Antibody variants against a mannose-specific EIIAB component

The target is the PTS system mannose-specific EIIAB component from Clostridium: MVGIIAISHGSYAKALINSVEMIHGKQKKIRTICLEGNNSIESLKEKIDRTIEELNVEEILILVDILGGTPYNAACLFMDRKNINVITGMNMPMIVEIIPYMVQDLDKISSLAEHFGQSGVVNIRERYNKAHENK

The starting antibody Fv, with its heavy and light chains each numbered sequentially, is: VH: QVQLVQSGAEVKKPGASVKVSCKASGYLSNDDTINWMRQAPGQGLEWMGWILVSKLVATYADKFQGRVTFTLDTSISTAYMELSRLRSDDTAVYYCARAINAPDTSRQLDIWGQGTLVTVSS VL: DVVMTQSPLSLPVTLGQPASISCRSSQSLVNPYGINALHWYLQKPGQSPQLLIYEASIRASGVPDRFSGSGSGTDFTLKISRVEAEDVGVYYCMQTVQPPYTFGQGTKLEIK

Here is the predicted structure of the unmutated complex.
């Protein structure tokens, strides 16, 4: 079982998971941490530690909003643990797609998160134009 | 368009392994999956799992976990399914198929290989 | 696992008459994108399966308009408005809402 911790500047992580839960229903093994004000990397690390303990799972996938910044840097403090991984750029298609795979291993769900987070972003103008050029 | 061509029929003894190939002609997108199914004689279709082209990561149905391995050699656009510790009830036609993985699609299997008969007999 | 139940399992039909096949799932097949992830395949004798209908109601390329699909959630129907000799084979519904992906038992359509 892989638990998920979504960490963001501001309330983005909470809002994102609320939107995901409108589709998938309540997720017992997903937690959010929303960074407010001038929280330090150290205080955020302590919140992450407590959240890992509360989840009580064997493996953790940490999702952060952007590459770089305080959520990213705090999450990276956990990379010395083989049962924890970090994926950046979290978005709704990433999380929506990986939920059915939380019962699998961390390496697999991490690869899928990376894939779906990217493939779920589409320039519809380009897709429309390509479809109408093929004859 | 993509076409999937599978390797020929195989006869195996119980306890052996079999490796079925599935060569794609044409283009496979990084978003595509190659799915594997089997069909025992006179029976219905059973999904075994898929491999994602971009990441070469495979997902297996629980029934096959530990006995099956999917791989993909991107240099020759060929997917492989290897099933080990064969039993007589593994006798089936094995199919590969591509899922369309465009946004707003639902991973339907639009292109199927012709099938590969694997017979496991003592 | 999502259980897919087809009825009937055997469907003898007079040439030129309509045919209807039902597929019921043990849970909703609406995926996270609001799409019914239910697909229909025809396996003609001696051939591999071919896609007929995807997302419950969309005909695959090259499929005649006498084939139509309908339904949502847990109850789906494939209809053939006028059965032709080439329609003989086994019809399967399949869900792709969550792994493991599962098929119905199959419906064998025969000309009587």
């Amino acid at each position: 079982m892989v638990g998920i911790i979504a960490i963001s500047h501001g309330s983005y992580a909470k809002a994102l998971i609320n939107s995901v839960e409108m589709i998938h229903g309540k997720q017992k093994k997903i937690r959010t941490i929303c960074l407010e004000g001038n929280n330090s990397i150290e205080s955020l690390k302590e919140k992450i530690d407590r959240t890992i303990e509360e989840l009580n799972v064997e493996e953790i996938l940490i999702l952060v909003d952007i590459l770089g910044g305080t959520p990213y840097n705090a999450a990276c403090l956990f990379m010395d643990r083989k049962n924890i991984n970090v994926i950046t750029g979290m978005n709704m298609p990433m999380i929506v797609e990986i939920i059915p795979y939380m019962v699998q291993d961390l390496d697999k769900i991490s690869s899928l998160a990376e894939h779906f987070g990217q493939s779920g972003v589409v320039n519809i103008r380009e897709r429309y134009n390509k479809a109408h050029e093929n004859k | 368009q993509v076409q999937l061509v599978q390797s020929g029929a195989e006869v195996k003894k119980p306890g052996a392994s079999v490796k079925v190939s599935c060569k794609a002609s044409g283009y496979l997108s990084n978003d595509d999956t190659i799915n594997w199914m089997r069909q025992a004689p006179g029976q219905g279709l059973e999904w075994m799992g898929w491999i994602l082209v971009s990441k070469l990561v495979a997902t297996y149905a629980d029934k096959f976990q530990g006995r099956v391995t999917f791989t993909l050699d991107t240099s020759i656009s060929t997917a492989y399914m290897e099933l080990s510790r064969l039993r007589s009830d593994d006798t089936a036609v094995y199919y590969c198929a591509r899922a369309i993985n465009a946004p707003d699609t639902s991973r339907q299997l639009d292109i199927w290989g012709q099938g590969t008969l694997v017979t496991v007999s003592s | 696992d999502v259980v897919m139940t087809q009825s009937p399992l055997s469907l003898p039909v007079t040439l030129g008459q309509p045919a209807s096949i039902s597929c019921r799932s043990s849970q909703s097949l609406v995926n996270p994108y609001g799409i019914n992830a239910l697909h229909w395949y025809l396996q003609k004798p001696g051939q591999s399966p071919q896609l007929l209908i995807y997302e419950a109601s969309i005909r695959a390329s090259g499929v005649p308009d006498r084939f139509s699909g309908s339904g949502s959630g847990t109850d789906f129907t494939l209809k053939i408005s006028r059965v032709e000799a080439e329609d003989v084979g086994v019809y399967y519904c399949m869900q792709t809402v969550q792994p493991p992906y599962t098929f119905g038992q199959g419906t064998k359509l025969e000309i009587k």

All structures and effects on binding described here come from computation rather than experiment.

What happens when light Pro99, in CDR-L3, is changed to Glu? The replacement is predicted to be advantageous over the starting design. Proline only rests against target Tyr101, whereas glutamate keeps that contact and adds a hydrogen bond, plausibly because its carboxylate suits the tyrosine hydroxyl.

Shifts elsewhere may also contribute. Heavy Asn101 gains a backbone hydrogen bond to target His115 and contact with target Phe116, heavy Pro103 trades target Val122 for Pro93, and heavy Thr59 leaves target Tyr101. This variant becomes the template, the best design so far, from which the next variant is made.

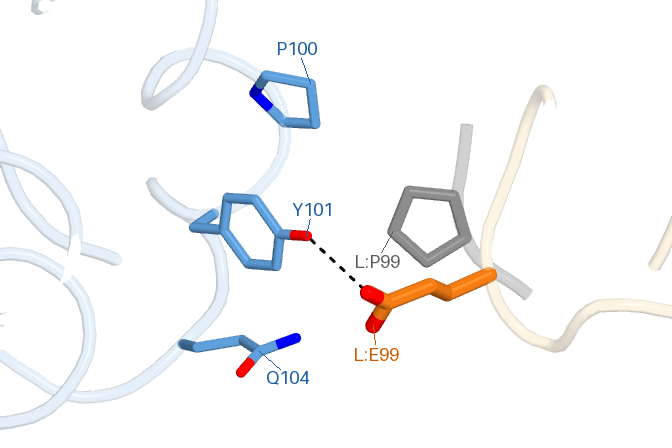
Light Pro99 to Glu near target Pro100, Tyr101 and Gln104, with the old side chain gray, the new one orange and target residues blue. Here and below, any dashes link polar atoms that lie close in one sampled model; only those that persist from model to model count as bonds in the text.

How does heavy Leu52 to Thr, in CDR-H2, fare? It scores far below the template. Leucine lies against target His115, but with threonine the complex cannot be modelled reliably, so there are no new contacts to compare. A shorter, more polar side chain may be unable to cover the histidine ring. Leucine stays.

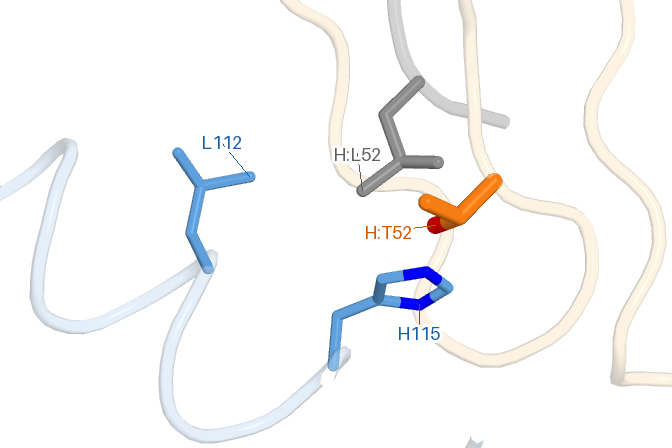
Heavy Leu52 to Thr, with target Leu112 and His115.

What comes of heavy Arg107 to Trp, in CDR-H3? This replacement is computed to be unfavorable and is dropped. Arginine forms a salt bridge with target Glu97, which the neutral tryptophan gives up for contact with target Phe116. Heavy Asn101 also loses its backbone hydrogen bond to target His115, and heavy Pro103 loses contact with target Pro93 and Glu97. The aromatic contact apparently cannot repay the missing charge pair and the disturbed loop.

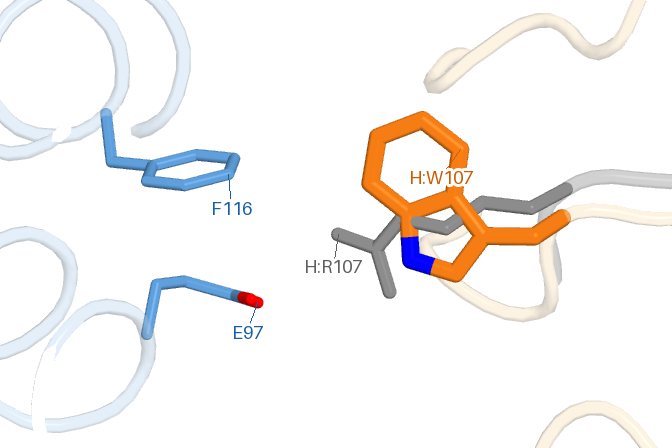
Heavy Arg107 to Trp beside target Glu97 and Phe116.

Where does light Pro32 to Thr, in CDR-L1, rank? The variant scores below the template. Proline touches both Ile23 and Val96 of the target, while threonine reaches only Ile23. The nonpolar ring probably fits this hydrophobic patch better than a side chain bearing a hydroxyl, and it is retained.

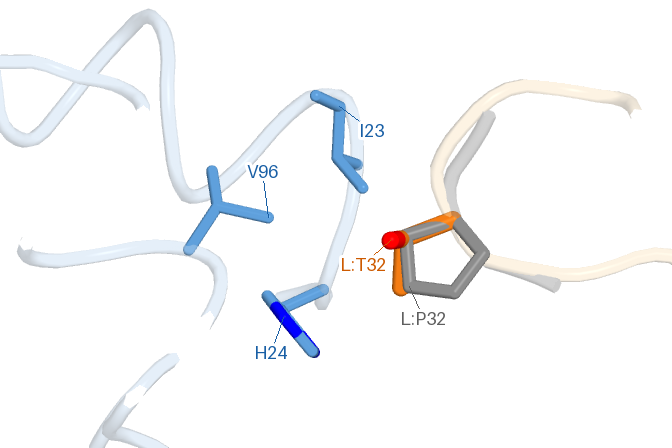
Light Pro32 to Thr, with target Ile23, His24 and Val96.

What if heavy Trp50 to Ile is combined with heavy Arg107 to Tyr? The pair is predicted to be severely damaging and is set aside. In the template, the CDR-H2 tryptophan meets target Leu112 and the arginine pairs with target Glu97. The variant has no dependable modelled placement on the target. Losing a broad ring and a positive charge together could explain this, though their shares cannot be separated here.

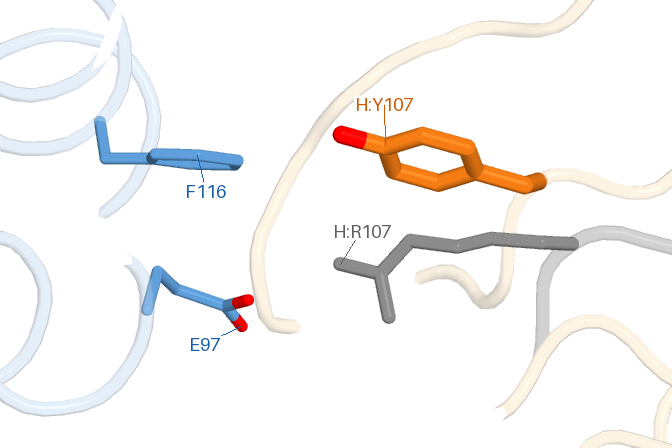
Heavy Arg107 to Tyr, with target Glu97 and Phe116.

How do heavy Leu52 to Gln and heavy Lys55 to Tyr perform together? They are computed to be strongly unfavorable, and neither is kept. The leucine covers target His115, while the lysine lies along target Ser111 and Glu114 and forms a salt bridge with the latter. The new arrangement is too uncertain to yield contacts. Both variants with a polar residue at heavy 52 fare badly, which suggests a need for hydrophobic surface, although the lost lysine charge may matter too.

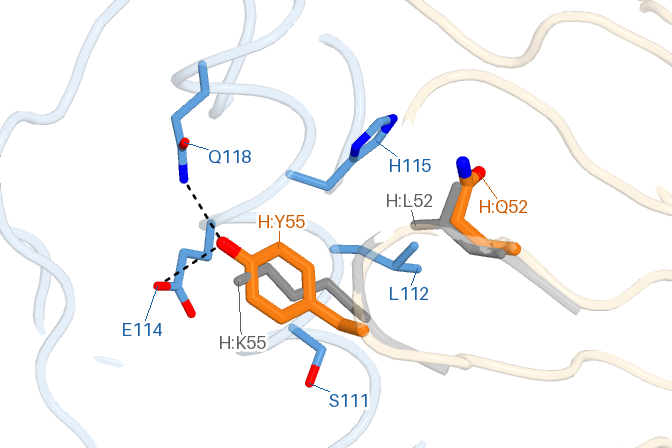
Heavy Leu52 to Gln and Lys55 to Tyr near target Ser111, Glu114 and His115.

What is the effect of heavy Ser54 to Phe, in CDR-H2? This variant scores above the template. Serine's hydrogen bond to target His115 gives way to a ring lying against target Glu114 and His115. Heavy Lys55 loses its close packing with target Ser111 and Glu114 but keeps its salt bridge. Broad coverage of this helix seems to be worth more than the small polar contact, and heavy Phe54 joins the template.

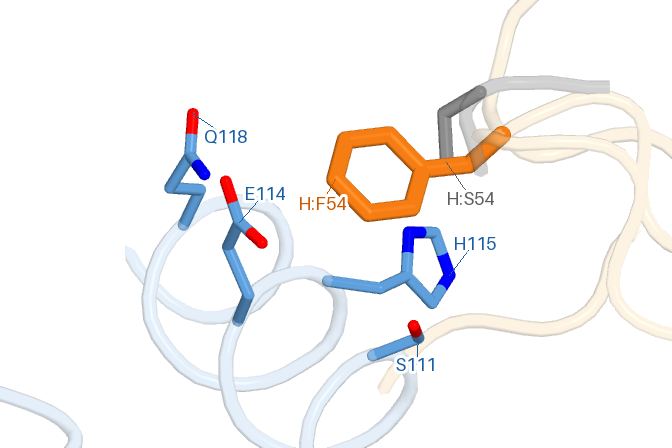
Heavy Ser54 to Phe, with target Ser111, Glu114, His115 and Gln118.

What follows from heavy Asn101 to Phe together with heavy Asp104 to Gly? This CDR-H3 pair is predicted to be advantageous, and both are carried forward. Phenylalanine keeps asparagine's backbone hydrogen bond to target His115 and its contact with target Phe116. Glycine gives up aspartate's salt bridge with target Arg127 and only grazes target Glu97, while heavy Thr59 gains a hydrogen bond to target Lys108. An aromatic neighbor may suit target Phe116, or glycine may let the loop settle, but neither replacement can be credited alone.

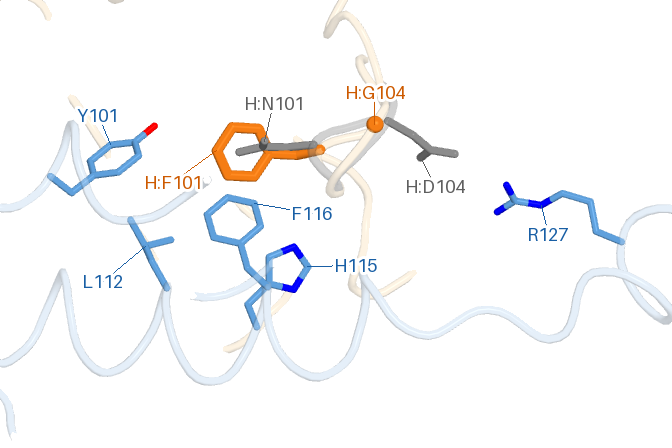
Heavy Asn101 to Phe and Asp104 to Gly, with target His115, Phe116 and Arg127.

And heavy Asp31 to Glu, in CDR-H1, with heavy Gly104 to Asp? The combination scores below the template, which stays unchanged. The longer glutamate makes fuller contact with target His115 and Ser119, which aspartate only brushes, and heavy Asp104 restores the salt bridge with target Arg127 in place of glycine's faint contact with target Glu97. These added contacts do not explain the decline. Loop strain or the cost of stripping water from a charge might.

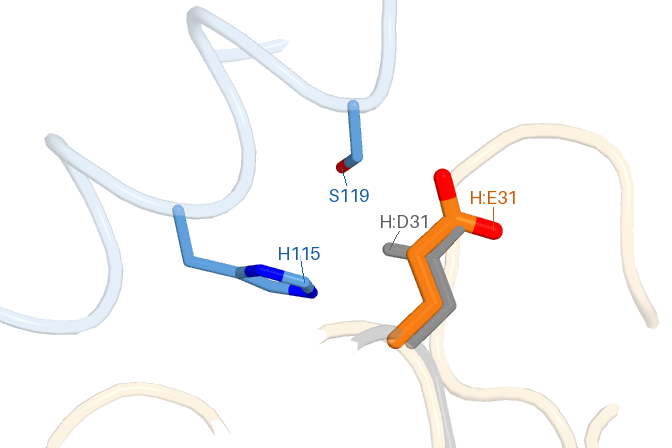
Heavy Asp31 to Glu beside target His115 and Ser119.

How does light Glu99 to Tyr compare? It is computed to be unfavorable, so glutamate remains. Either side chain touches target Tyr101 and hydrogen bonds to it, and the variant adds contact between light Pro32 and target His24. The contacts leave the result unexplained, although a flexible carboxylate may be the better partner for the target's hydroxyl.

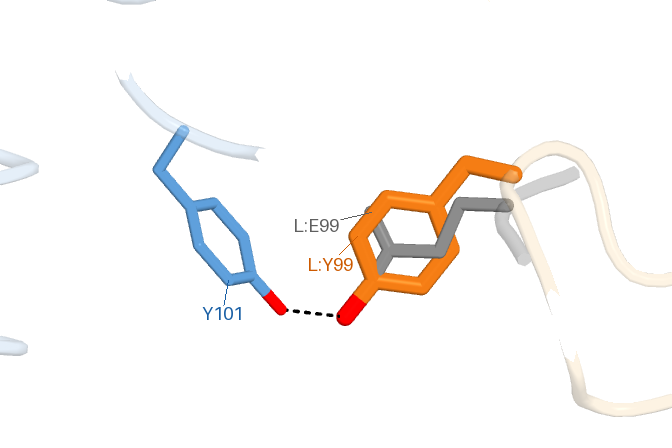
Light Glu99 to Tyr beside target Tyr101.

What does heavy Pro103 to Ile do? The replacement is predicted to be highly damaging and is not adopted. Proline nestles among target Pro93, Glu97, Phe116, Ser119 and Gly120, and isoleucine keeps all of these except Ser119. So small a difference hardly accounts for so large a drop. Proline's compact ring and restricted backbone may hold CDR-H3 in a shape that fits the site.

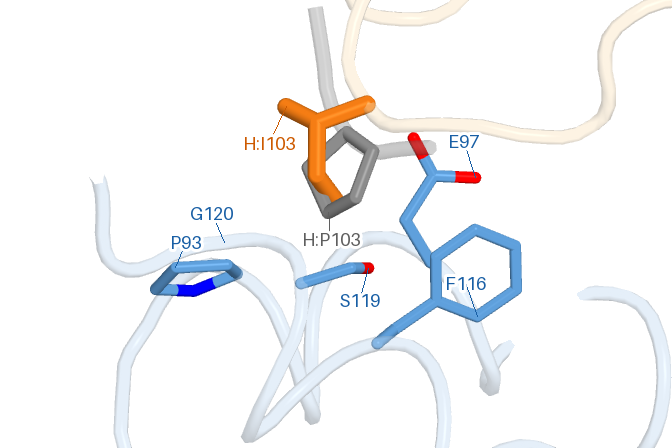
Heavy Pro103 to Ile among target Pro93, Glu97, Phe116, Ser119 and Gly120.

What about heavy Arg107 to Tyr on its own? It scores below the template, and arginine stays. A hydrogen bond to target Glu97 replaces the salt bridge, heavy Val57 loses contact with target Leu112, and heavy Ala58 loses its backbone hydrogen bond to target Lys108. Since tryptophan also falls short, the position appears to prefer a positive charge to an aromatic ring.

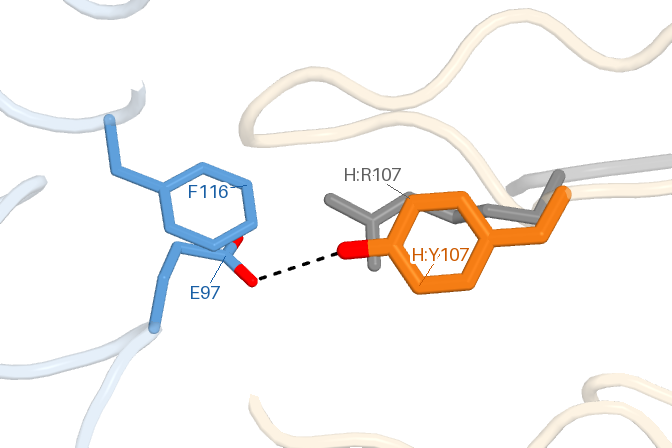
Heavy Arg107 to Tyr near target Glu97 and Phe116.

How does heavy Asp31 to Asn turn out? It is predicted to be tolerated, scoring about level with the template, and is not carried forward. Both residues only skim target His115 and Ser119. Heavy Phe101 gains packing against target His115, while heavy Val57 loses it against target Lys108. The charge at this peripheral position seems to matter little.

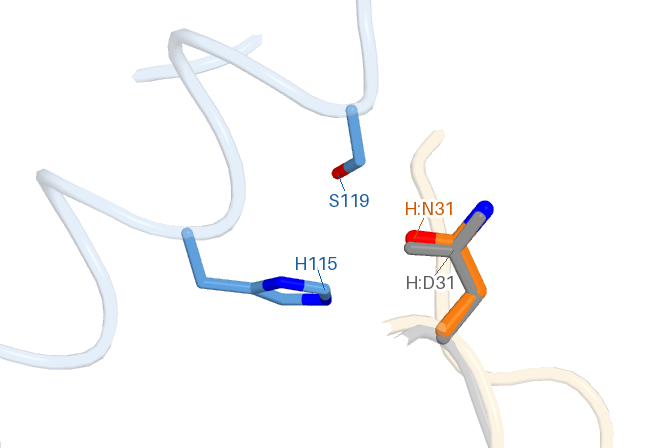
Heavy Asp31 to Asn, with target His115 and Ser119.

What results from heavy Gln108 to Glu, in CDR-H3? The change is computed to be roughly neutral, and the template keeps glutamine. Neither residue makes lasting contact with the target, which probably explains why the added charge has so little effect.

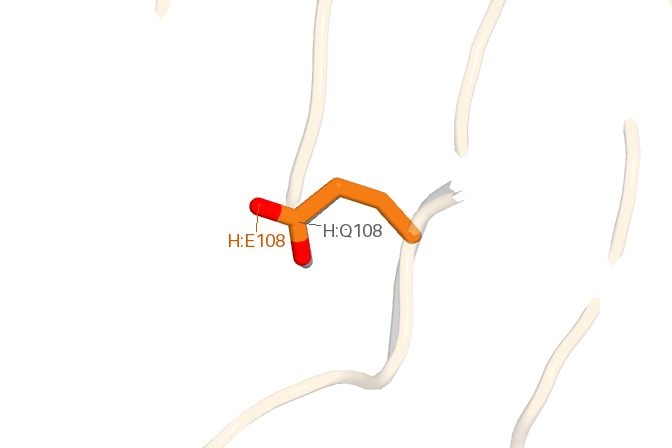
Heavy Gln108 to Glu, with no target residue near enough to be shown.

Which design is best overall? It is the variant carrying light Pro99 to Glu and heavy Ser54 to Phe, Asn101 to Phe and Asp104 to Gly. It scores far above the starting design, and its interface is modelled with confidence.

Its sequence is: VH: QVQLVQSGAEVKKPGASVKVSCKASGYLSNDDTINWMRQAPGQGLEWMGWILVFKLVATYADKFQGRVTFTLDTSISTAYMELSRLRSDDTAVYYCARAIFAPGTSRQLDIWGQGTLVTVSS VL: DVVMTQSPLSLPVTLGQPASISCRSSQSLVNPYGINALHWYLQKPGQSPQLLIYEASIRASGVPDRFSGSGSGTDFTLKISRVEAEDVGVYYCMQTVQEPYTFGQGTKLEIK

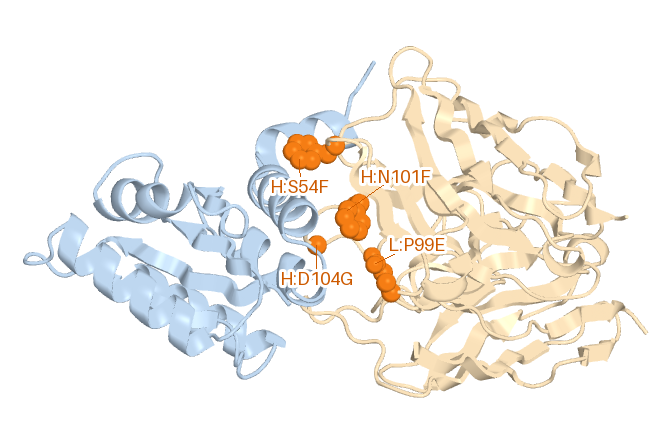
The whole final complex, with the target pale blue, the antibody pale orange and side chains that differ from the start as orange spheres.

What does this target want from a binder? The predictions favor nonpolar coverage of the target helix bearing Glu114, His115 and Phe116, with leucine at heavy 52, an aromatic ring at heavy 54 and proline at heavy 103. Heavy Phe101 and Gly104 are favored as a pair. Around this core they favor matched polar partners, notably a positive heavy Arg107 for target Glu97 and a carboxylate at light 99 for target Tyr101. The best model also has heavy Lys55 pairing with target Glu114, light Tyr33 hydrogen bonding to target Glu97, and heavy Thr59 and the backbone of heavy Ala58 holding target Lys108.

The predictions argue against polar residues at heavy 52, aromatics at heavy 107, tyrosine at light 99, and giving up the prolines at heavy 103 and light 32. They leave room for conservative changes such as asparagine at heavy 31 or glutamate at heavy 108. An extra salt bridge or closer contact does not by itself ensure better predicted binding.